# Reshaping a minibinder for the regulator of nucleoside diphosphate kinase

Our target was the regulator of nucleoside diphosphate kinase from Sphingomonadaceae.

Target sequence: MTKLTSAERPPIYMIDTEADALSELAISAENRLPQVSELLLEEISRAIIFDADSIPDDVVTMLAIVQFRDEATGASRSAQLVYPCDADISQDRISILTPVGSGLIGLQRGQSILWPDRDGRKRFLTVVSVMRPSPSSVDPVGENLVDSQEGAQRAQTRG

Starting binder sequence: MSERQRRRMFLFKILIRVIRLYQQGKEGEARALIRSLSPENLEEFKKLVERYGENFGIDLKELLQ

Predicted complex (target, then binder):
Amino acid sequence: MTKLTSAERPPIYMIDTEADALSELAISAENRLPQVSELLLEEISRAIIFDADSIPDDVVTMLAIVQFRDEATGASRSAQLVYPCDADISQDRISILTPVGSGLIGLQRGQSILWPDRDGRKRFLTVVSVMRPSPSSVDPVGENLVDSQEGAQRAQTRG
Amino acid sequence: MSERQRRRMFLFKILIRVIRLYQQGKEGEARALIRSLSPENLEEFKKLVERYGENFGIDLKELLQ
Repeated sequence: MTKLTSAERPPIYMIDTEADALSELAISAENRLPQVSELLLEEISRAIIFDADSIPDDVVTMLAIVQFRDEATGASRSAQLVYPCDADISQDRISILTPVGSGLIGLQRGQSILWPDRDGRKRFLTVVSVMRPSPSSVDPVGENLVDSQEGAQRAQTRG
Repeated sequence: MSERQRRRMFLFKILIRVIRLYQQGKEGEARALIRSLSPENLEEFKKLVERYGENFGIDLKELLQ
């Protein structure tokens, strides 16, 4: 088997359960966001898949806070990579279903990828640093759909 | 979500597992997973292989034998 990795697309890494979830998300969005959906499916199909326990801490995974540089402007930015329902540009939360978000997933600190913007113009994005959330800081209500479930209101009155 | 999309989601997860098994040198396990697919699912899986298999440079025709 011959595998060629171009200087424009470094190898990427993904947690197995995230690869599954992101493929579902990409396919579900294919009619509304066909370009980003296909870009994300291509990245998933070429990723080196790890268990959550074995993936290095400096790889961009979902919910990571990423410092990255856009080489076209030289600007550095910090953003959290999130699912679409949690996106909020004013809070520096970038949806995975955006050109920047889909380009960052799976990159390791120091890696660069040649990636299209919304107009299809390609430029390098470079990961400067990655900070992944601790498991204990993950709030079950961080997803926007929790208002339909009633189980949480019982916990506050236990004496 | 359509029946077609639901089938594609399932089969893309199978593709991910096949690629991982192949990269690990576990080709027999990858073939066994493919052989477990129904005829209708196998037909759709072959389309995914043709579309995405070039990303790895894997000769997936060999796996489908």

Every structure and outcome here came from computation, and none was measured.

## 1. F12->P

We began in the binder's first helix, with F12->P. The phenylalanine lay against S23, I27, L41 and I44, a largely hydrophobic patch on the target.

This variant was predicted to bind far worse, and the starting design remained the parent, our best so far. No reliable bound arrangement emerged. Proline removed the aromatic ring and tends to break helices, so either effect could have been responsible.

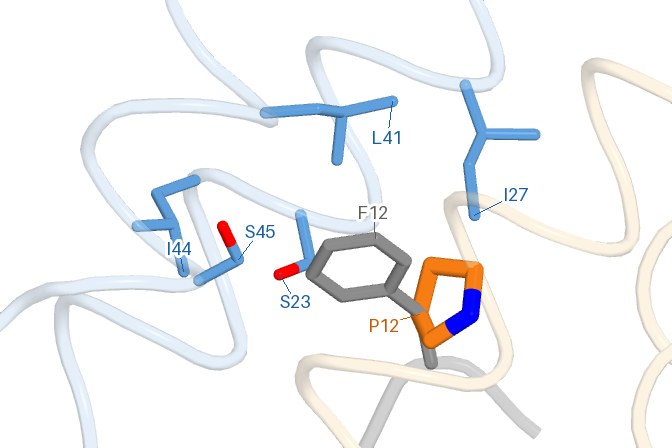
F12->P beside target S23, I27, L41 and I44, with the old side chain in gray, the new one in orange and target residues in blue. These views use one predicted model apiece and draw its polar contacts as dashes; the text follows the consensus of the predictions, so the two can differ.

## 2. R51->K

Over in the binder's third helix, R51->K replaced an arginine that formed a salt bridge with target E38.

In predicted binding, the variant was about level with the parent, so R51 stayed. Lysine made the same bridge, which suggested that either positive side chain could serve here.

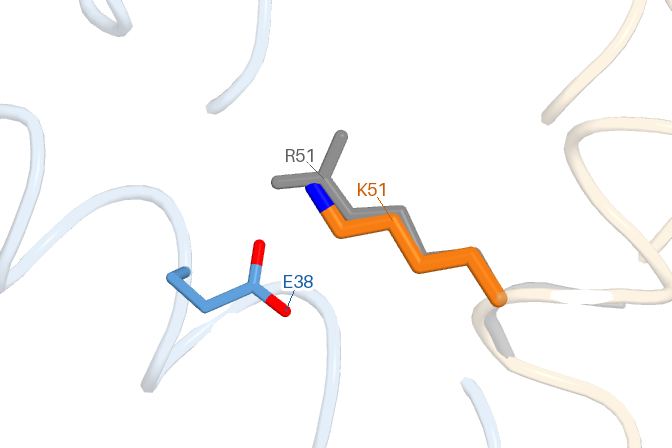
R51->K near target E38, with the old binder laid onto the new pose.

## 3. F12->V

F12->V put a small, branched hydrophobic residue in place of the ring that touched target S23, I27, L41 and I44.

Computed affinity sank far below the parent's, and we kept F12. The complex could not be modelled with confidence. Hydrophobicity alone was apparently insufficient: valine was probably too short to cover the patch, and it also favors helices less.

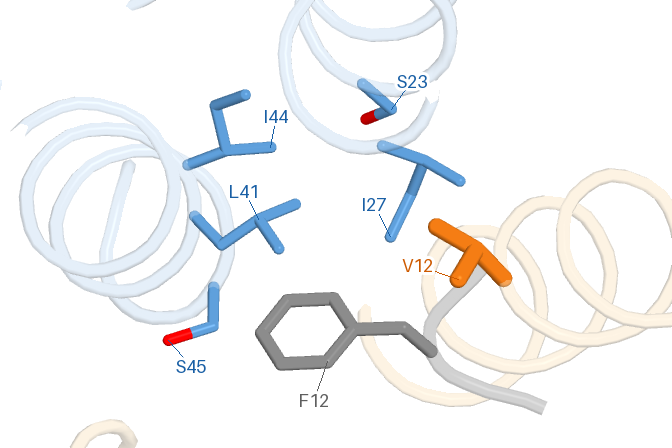
F12->V with target S23, I27, L41 and I44.

## 4. Q5->W

Near the start of the first helix came Q5->W. The glutamine rested on target I27 and hydrogen-bonded both to that residue's backbone and to target E30.

Q5->W was predicted to weaken binding greatly and was dropped. The binder had no dependable placement afterward. Plausibly, the bulky, rigid indole could not reproduce the bonds of a slender amide.

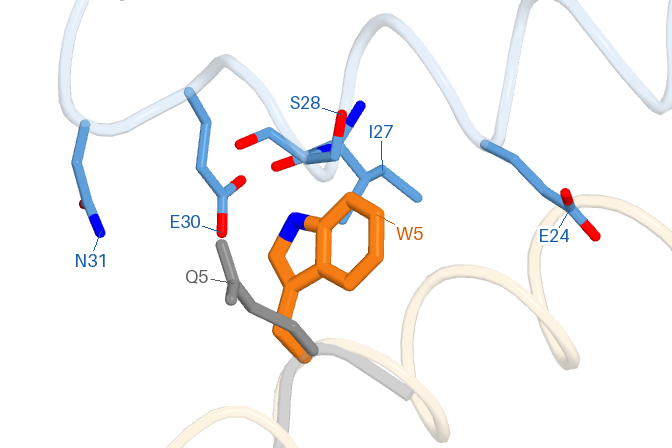
Q5->W near target I27, S28 and E30, with the variant laid onto the parent's pose.

## 5. Y52->F

Y52->F removed just a hydroxyl from the third helix. The tyrosine hydrogen-bonded to target E38 and lay across target E38, L41, E42 and S45.

The variant bound far worse in the prediction, so Y52 stayed. Phenylalanine kept the other three contacts but lost E38. Farther away, binder K13 and I16 stopped packing against target D20 and I49, respectively. The hydroxyl may therefore have helped seat the whole binder.

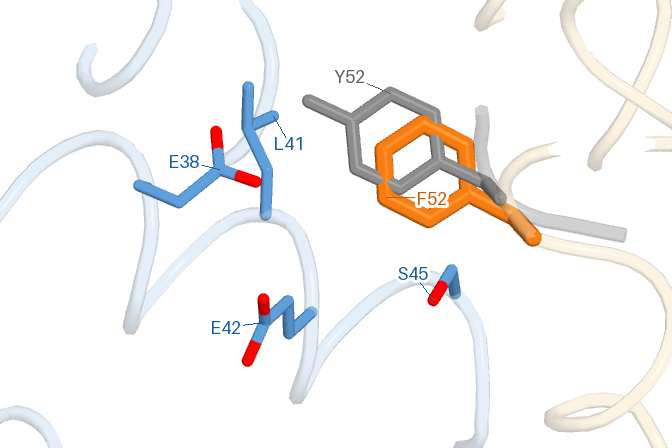
Y52->F among target E38, L41, E42 and S45.

## 6. F56->Y

F56->Y added a hydroxyl to another third-helix ring, one that leaned on target S45 and R46.

This candidate was modelled as a weaker binder than the parent and was set aside. Tyrosine touched only R46, and binder K13 and I16 again lost their packing with target D20 and I49. Accommodating the longer side chain may have nudged the binder out of place.

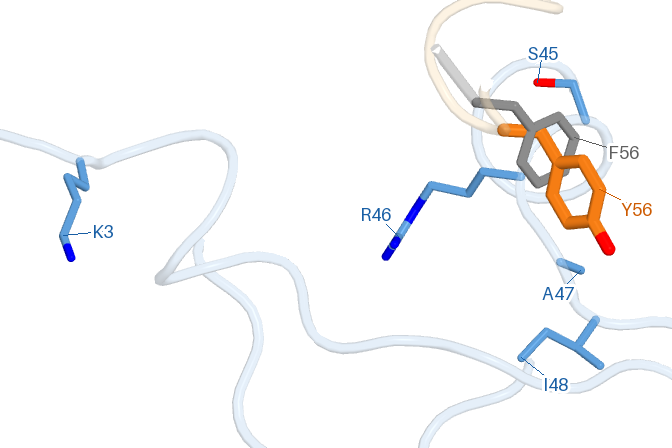
F56->Y beside target S45, R46 and A47.

## 7. R20->K

Back in the first helix, R20->K exchanged one positive residue for another. The arginine formed salt bridges with target D16 and D51 and rested against target I49.

Predicted affinity rose above the parent's, and this candidate became the new parent. Lysine kept both bridges and the I49 contact, so those pairings did not explain the gain. Its smaller charged tip may simply have fitted better between the aspartates.

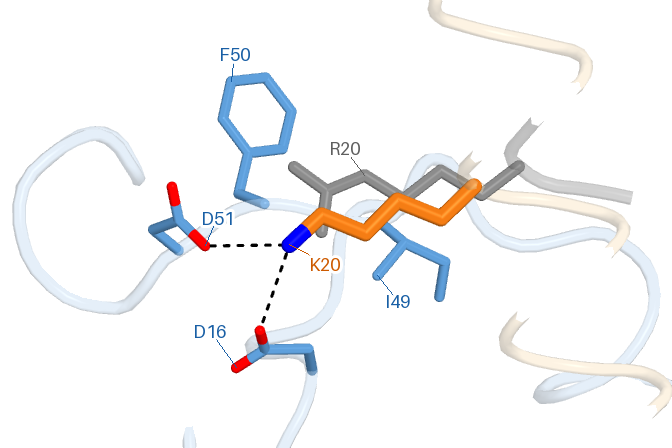
R20->K with target D16, I49 and D51.

## 8. N55->Y

N55->Y placed a large ring in the third helix. The asparagine had hydrogen-bonded to target S45 in the starting design, but had no consistent partner in the K20 parent.

The mutation sharply weakened computed binding and was discarded. Tyrosine found no lasting contact either, and the binder shifted, losing the packing of its K13 on target E24 and its Q23 on target I48. The ring was perhaps too bulky for the original arrangement.

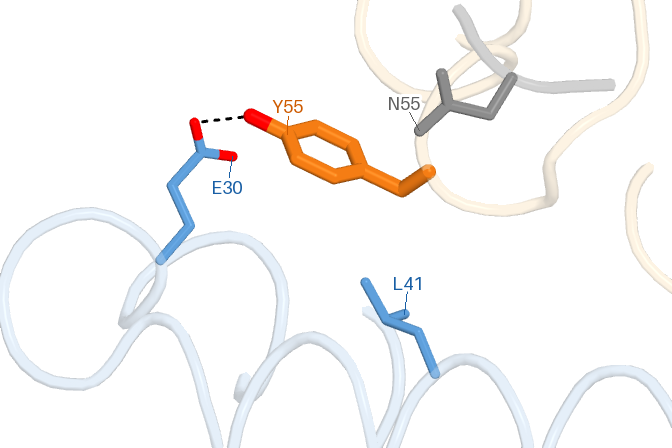
N55->Y with target E30 and L41, the old binder laid onto the new pose.

## 9. F12->W

F12->W enlarged the aromatic side chain facing target S23, I27, L41 and I44.

The variant was predicted to bind about as well as the parent, which stayed unchanged. Tryptophan preserved those contacts and also reached target S45. Taken with proline and valine, this suggested that the patch needed a large ring and could accept either of these two.

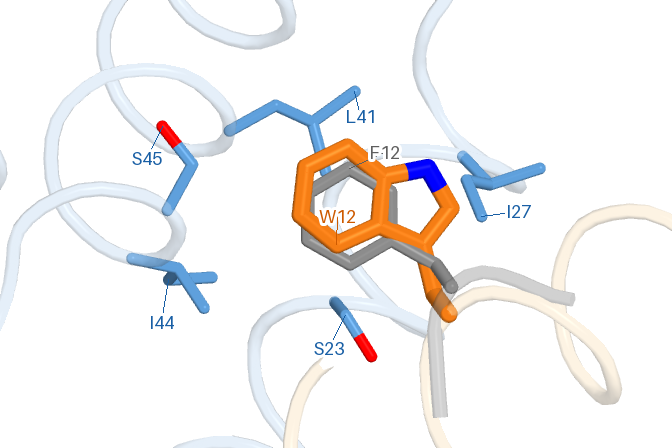
F12->W against target S23, I27, L41, I44 and S45.

## 10. Q23->A

Q23->A trimmed a first-helix glutamine to a methyl group. In the parent, it hydrogen-bonded to the backbone of target A47 and I49 and packed against target I48.

This was a much weaker binder by prediction, and Q23 stayed. Alanine made no persistent contact, and binder Y52 lost its packing on target E38. The amide had probably fastened this end of the helix to the target's strand, which alanine had no means of doing.

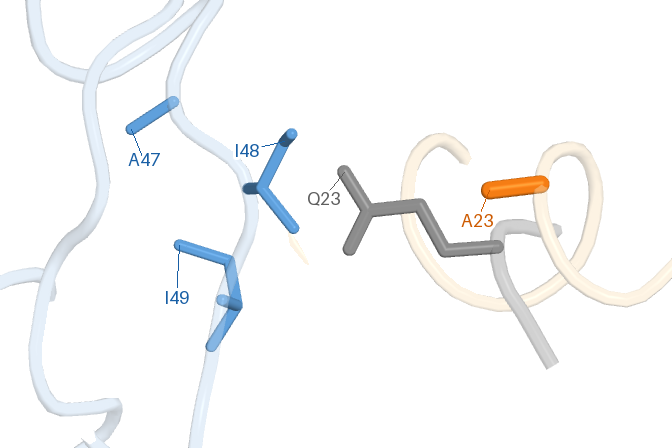
Q23->A alongside target A47, I48 and I49.

## 11. R8->L

R8->L removed a charge from the first helix. The arginine lay against target I27 and formed a salt bridge with target E30.

Expected affinity stayed roughly level, and the parent was retained. Leucine kept the I27 contact without the bridge. Exposed salt bridges often contribute little because water competes for both charges, and that may have applied here.

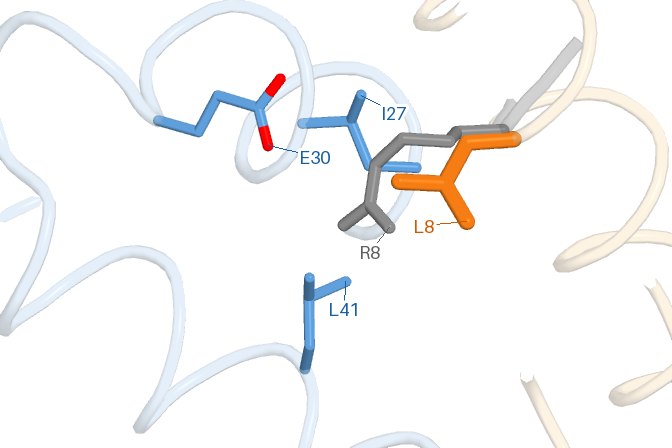
R8->L near target I27, E30 and L41.

## 12. F56->E

F56->E traded an aromatic ring for an acid. In this parent, the phenylalanine only grazed target S45 and R46.

The mutation left predicted binding essentially unchanged and was not adopted. Glutamate packed against target R46, while binder K13 lost its packing on target E24. The ring seemed dispensable, and placing a negative charge beside that arginine brought no evident net benefit.

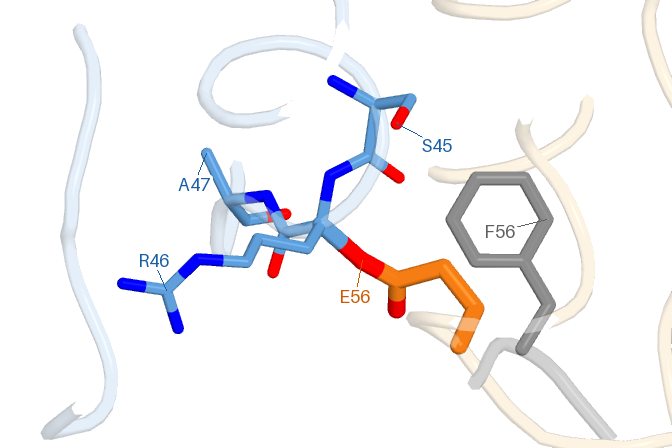
F56->E beside target S45, R46 and A47.

## 13. Q23->F

Q23->F put a hydrophobic ring where glutamine had touched target I48 and bonded to the backbone of target A47 and I49.

The variant was computed to bind far worse, so we kept glutamine. No trustworthy pose was found. With both a small and a large nonpolar replacement faring badly, the likeliest common cause was the loss of hydrogen bonding.

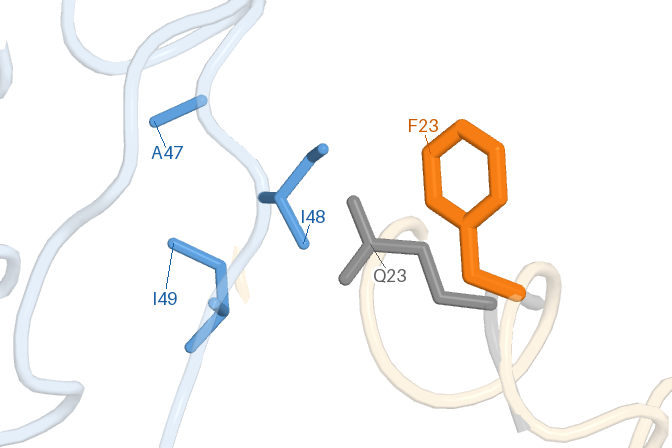
Q23->F near target A47, I48 and I49, with the variant laid onto the parent's pose.

## 14. R8->L + F12->W

R8->L + F12->W combined two mutations we had seen separately. Binder R8 touched target I27 and bridged to E30, while binder F12, one helical turn along, covered target S23, I27, L41 and I44.

The double variant was predicted to be a stronger binder and became the parent. L8 kept target I27, and W12 held the old patch plus target S45. Neither mutation had helped alone, so the gain belonged to the pair. Their contacts matched those of the single variants and left it unexplained, though leucine may have given the indole more room.

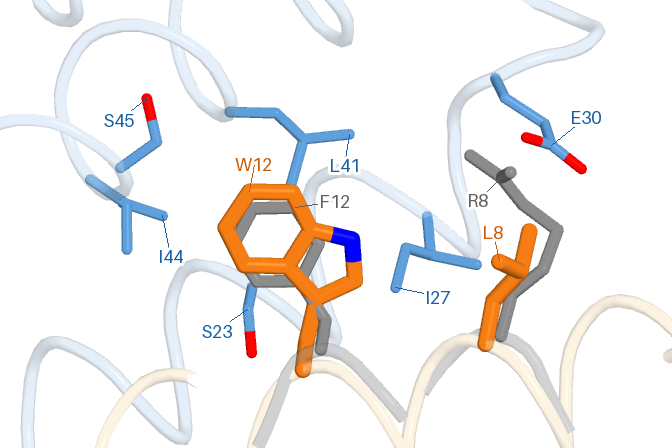
R8->L + F12->W with target S23, I27, E30, L41, I44 and S45.

## 15. L8->F

L8->F enlarged the new leucine, whose only target partner was I27.

Modelled affinity fell far below the parent's, and L8 stayed. Phenylalanine touched target I27 and L41, and binder W12 even gained a hydrogen bond to target S23. But binder Q5 lost its bond to target E30, and binder M9 and K13 lost their packing on target S28 and D20. A rigid ring here apparently bought local contacts at the expense of the rest of the helix.

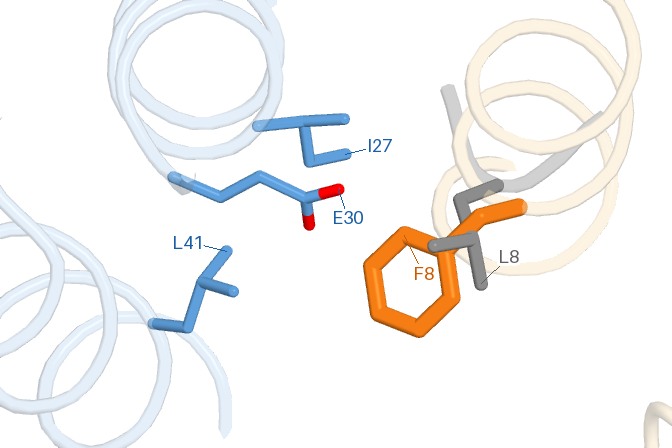
L8->F beside target I27, E30 and L41.

## 16. R51->H + N55->E

R51->H + N55->E changed neighboring turns of the third helix. R51 paired with target E38, and in this parent N55 hydrogen-bonded to target S45 and rested on S45 and R46.

Together the mutations greatly weakened predicted binding, and neither was kept. The bound arrangement became uncertain. Removing a positive charge and adding a negative one probably suited the acidic surface around target E38 and E42 poorly, but we could not separate the two effects.

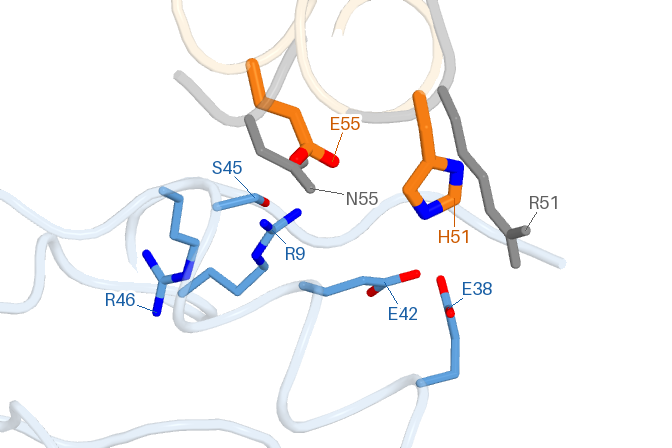
R51->H + N55->E near target E38, E42, S45 and R46, with the variant laid onto the parent's pose.

## 17. F56->S

F56->S put a small polar residue in place of a ring that by now only brushed target S45.

The variant was predicted to bind better and became the parent. Serine made only glancing contact with target S45 and R46, too little to explain the gain. Less bulk may have helped the helix settle, which would fit the loss with tyrosine and the level result with glutamate, although those had different parents.

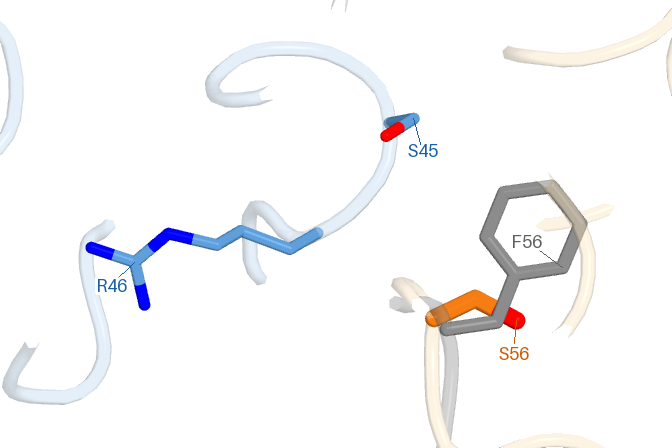
F56->S next to target S45 and R46.

## 18. R4->D + R51->M

R4->D + R51->M replaced two binder arginines. R4, in the first helix, formed a salt bridge with target E30, and R51 formed one with target E38.

This candidate was a far weaker binder in the computation, and both arginines stayed. Neither new residue held a stable contact. Binder Y52 and N55 also lost their packing on target E38 and R46, and binder E54 lost a salt bridge to target K3. Poorer charge matching was the likely cause, though neither mutation could be singled out.

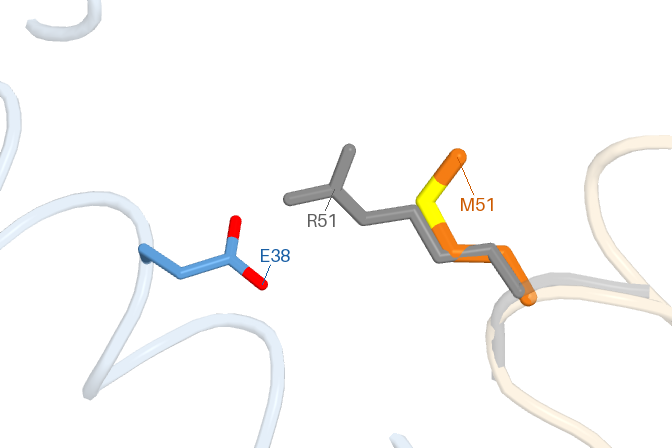
The R51->M mutation beside target E38.

## 19. K13->R

K13->R changed a first-helix lysine that lay against target D20 and E24 and formed a salt bridge with E24.

Predicted affinity stayed about level with the parent's, so K13 remained. Arginine bridged to both acids but packed only against D20, and binder E54 lost its bridge to target K3. The gains and losses may have cancelled.

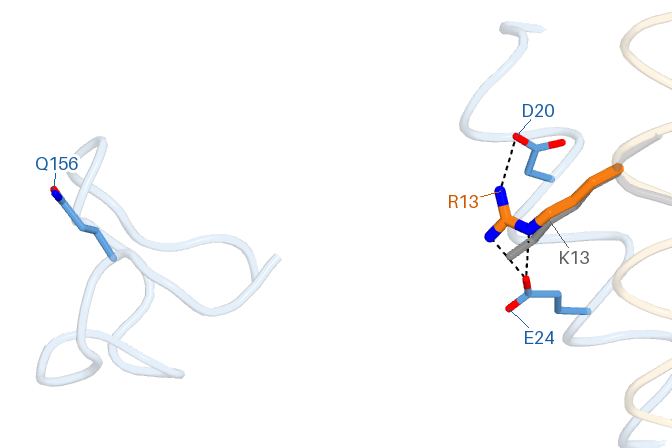
K13->R with target D20 and E24.

## What this target wanted from a binder

The best design was candidate 17, carrying R8->L + F12->W + R20->K + F56->S. It was predicted to bind far better than the starting design, with a confidently modelled interface.

Final binder sequence: MSERQRRLMFLWKILIRVIKLYQQGKEGEARALIRSLSPENLEEFKKLVERYGENSGIDLKELLQ

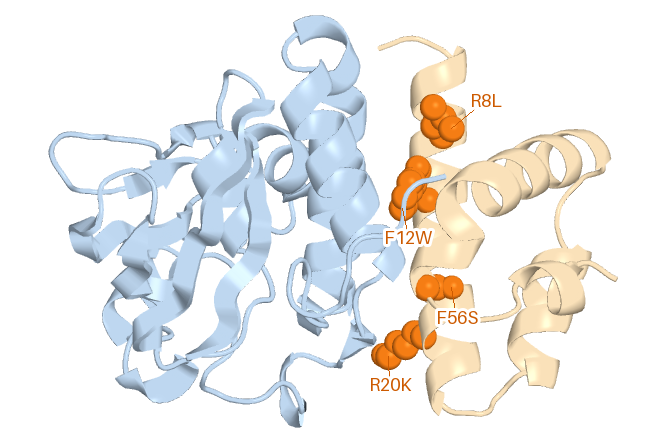
The whole final complex, with the target in pale blue, the binder in pale orange and the side chains that differ from the start as orange spheres.

At the center, the predictions favored a large aromatic residue at binder position 12, covering target I27, L41 and I44. Tryptophan did best when paired with leucine at position 8. Binder M9 and I16 extended the packing, but were never varied.

Around that center, the predictions favored hydrogen-bonding side chains: glutamines at binder positions 5 and 23 to reach the target's backbone, and tyrosine at 52 to reach target E38. Binder N55 added a bond to target S45.

The target's acids were met by positive binder residues, with R4 facing E30, K13 facing E24, K20 facing D16 and D51, and R51 facing E38. Lysine was preferred at 20, whereas lysine and arginine did about equally well at 13 and 51. Binder E54 supplied the opposite pairing, with target K3, and at peripheral position 56 a small serine was favored.

The predictions argued against proline or valine at binder position 12, nonpolar residues at 23, losing the hydroxyl at 52, and the aromatic replacements tried at 5, 8, 55 and 56. They also disfavored both double mutations that removed R51 while adding an acid. Finally, an extra local contact was no guarantee of better predicted binding, particularly when contacts elsewhere were lost.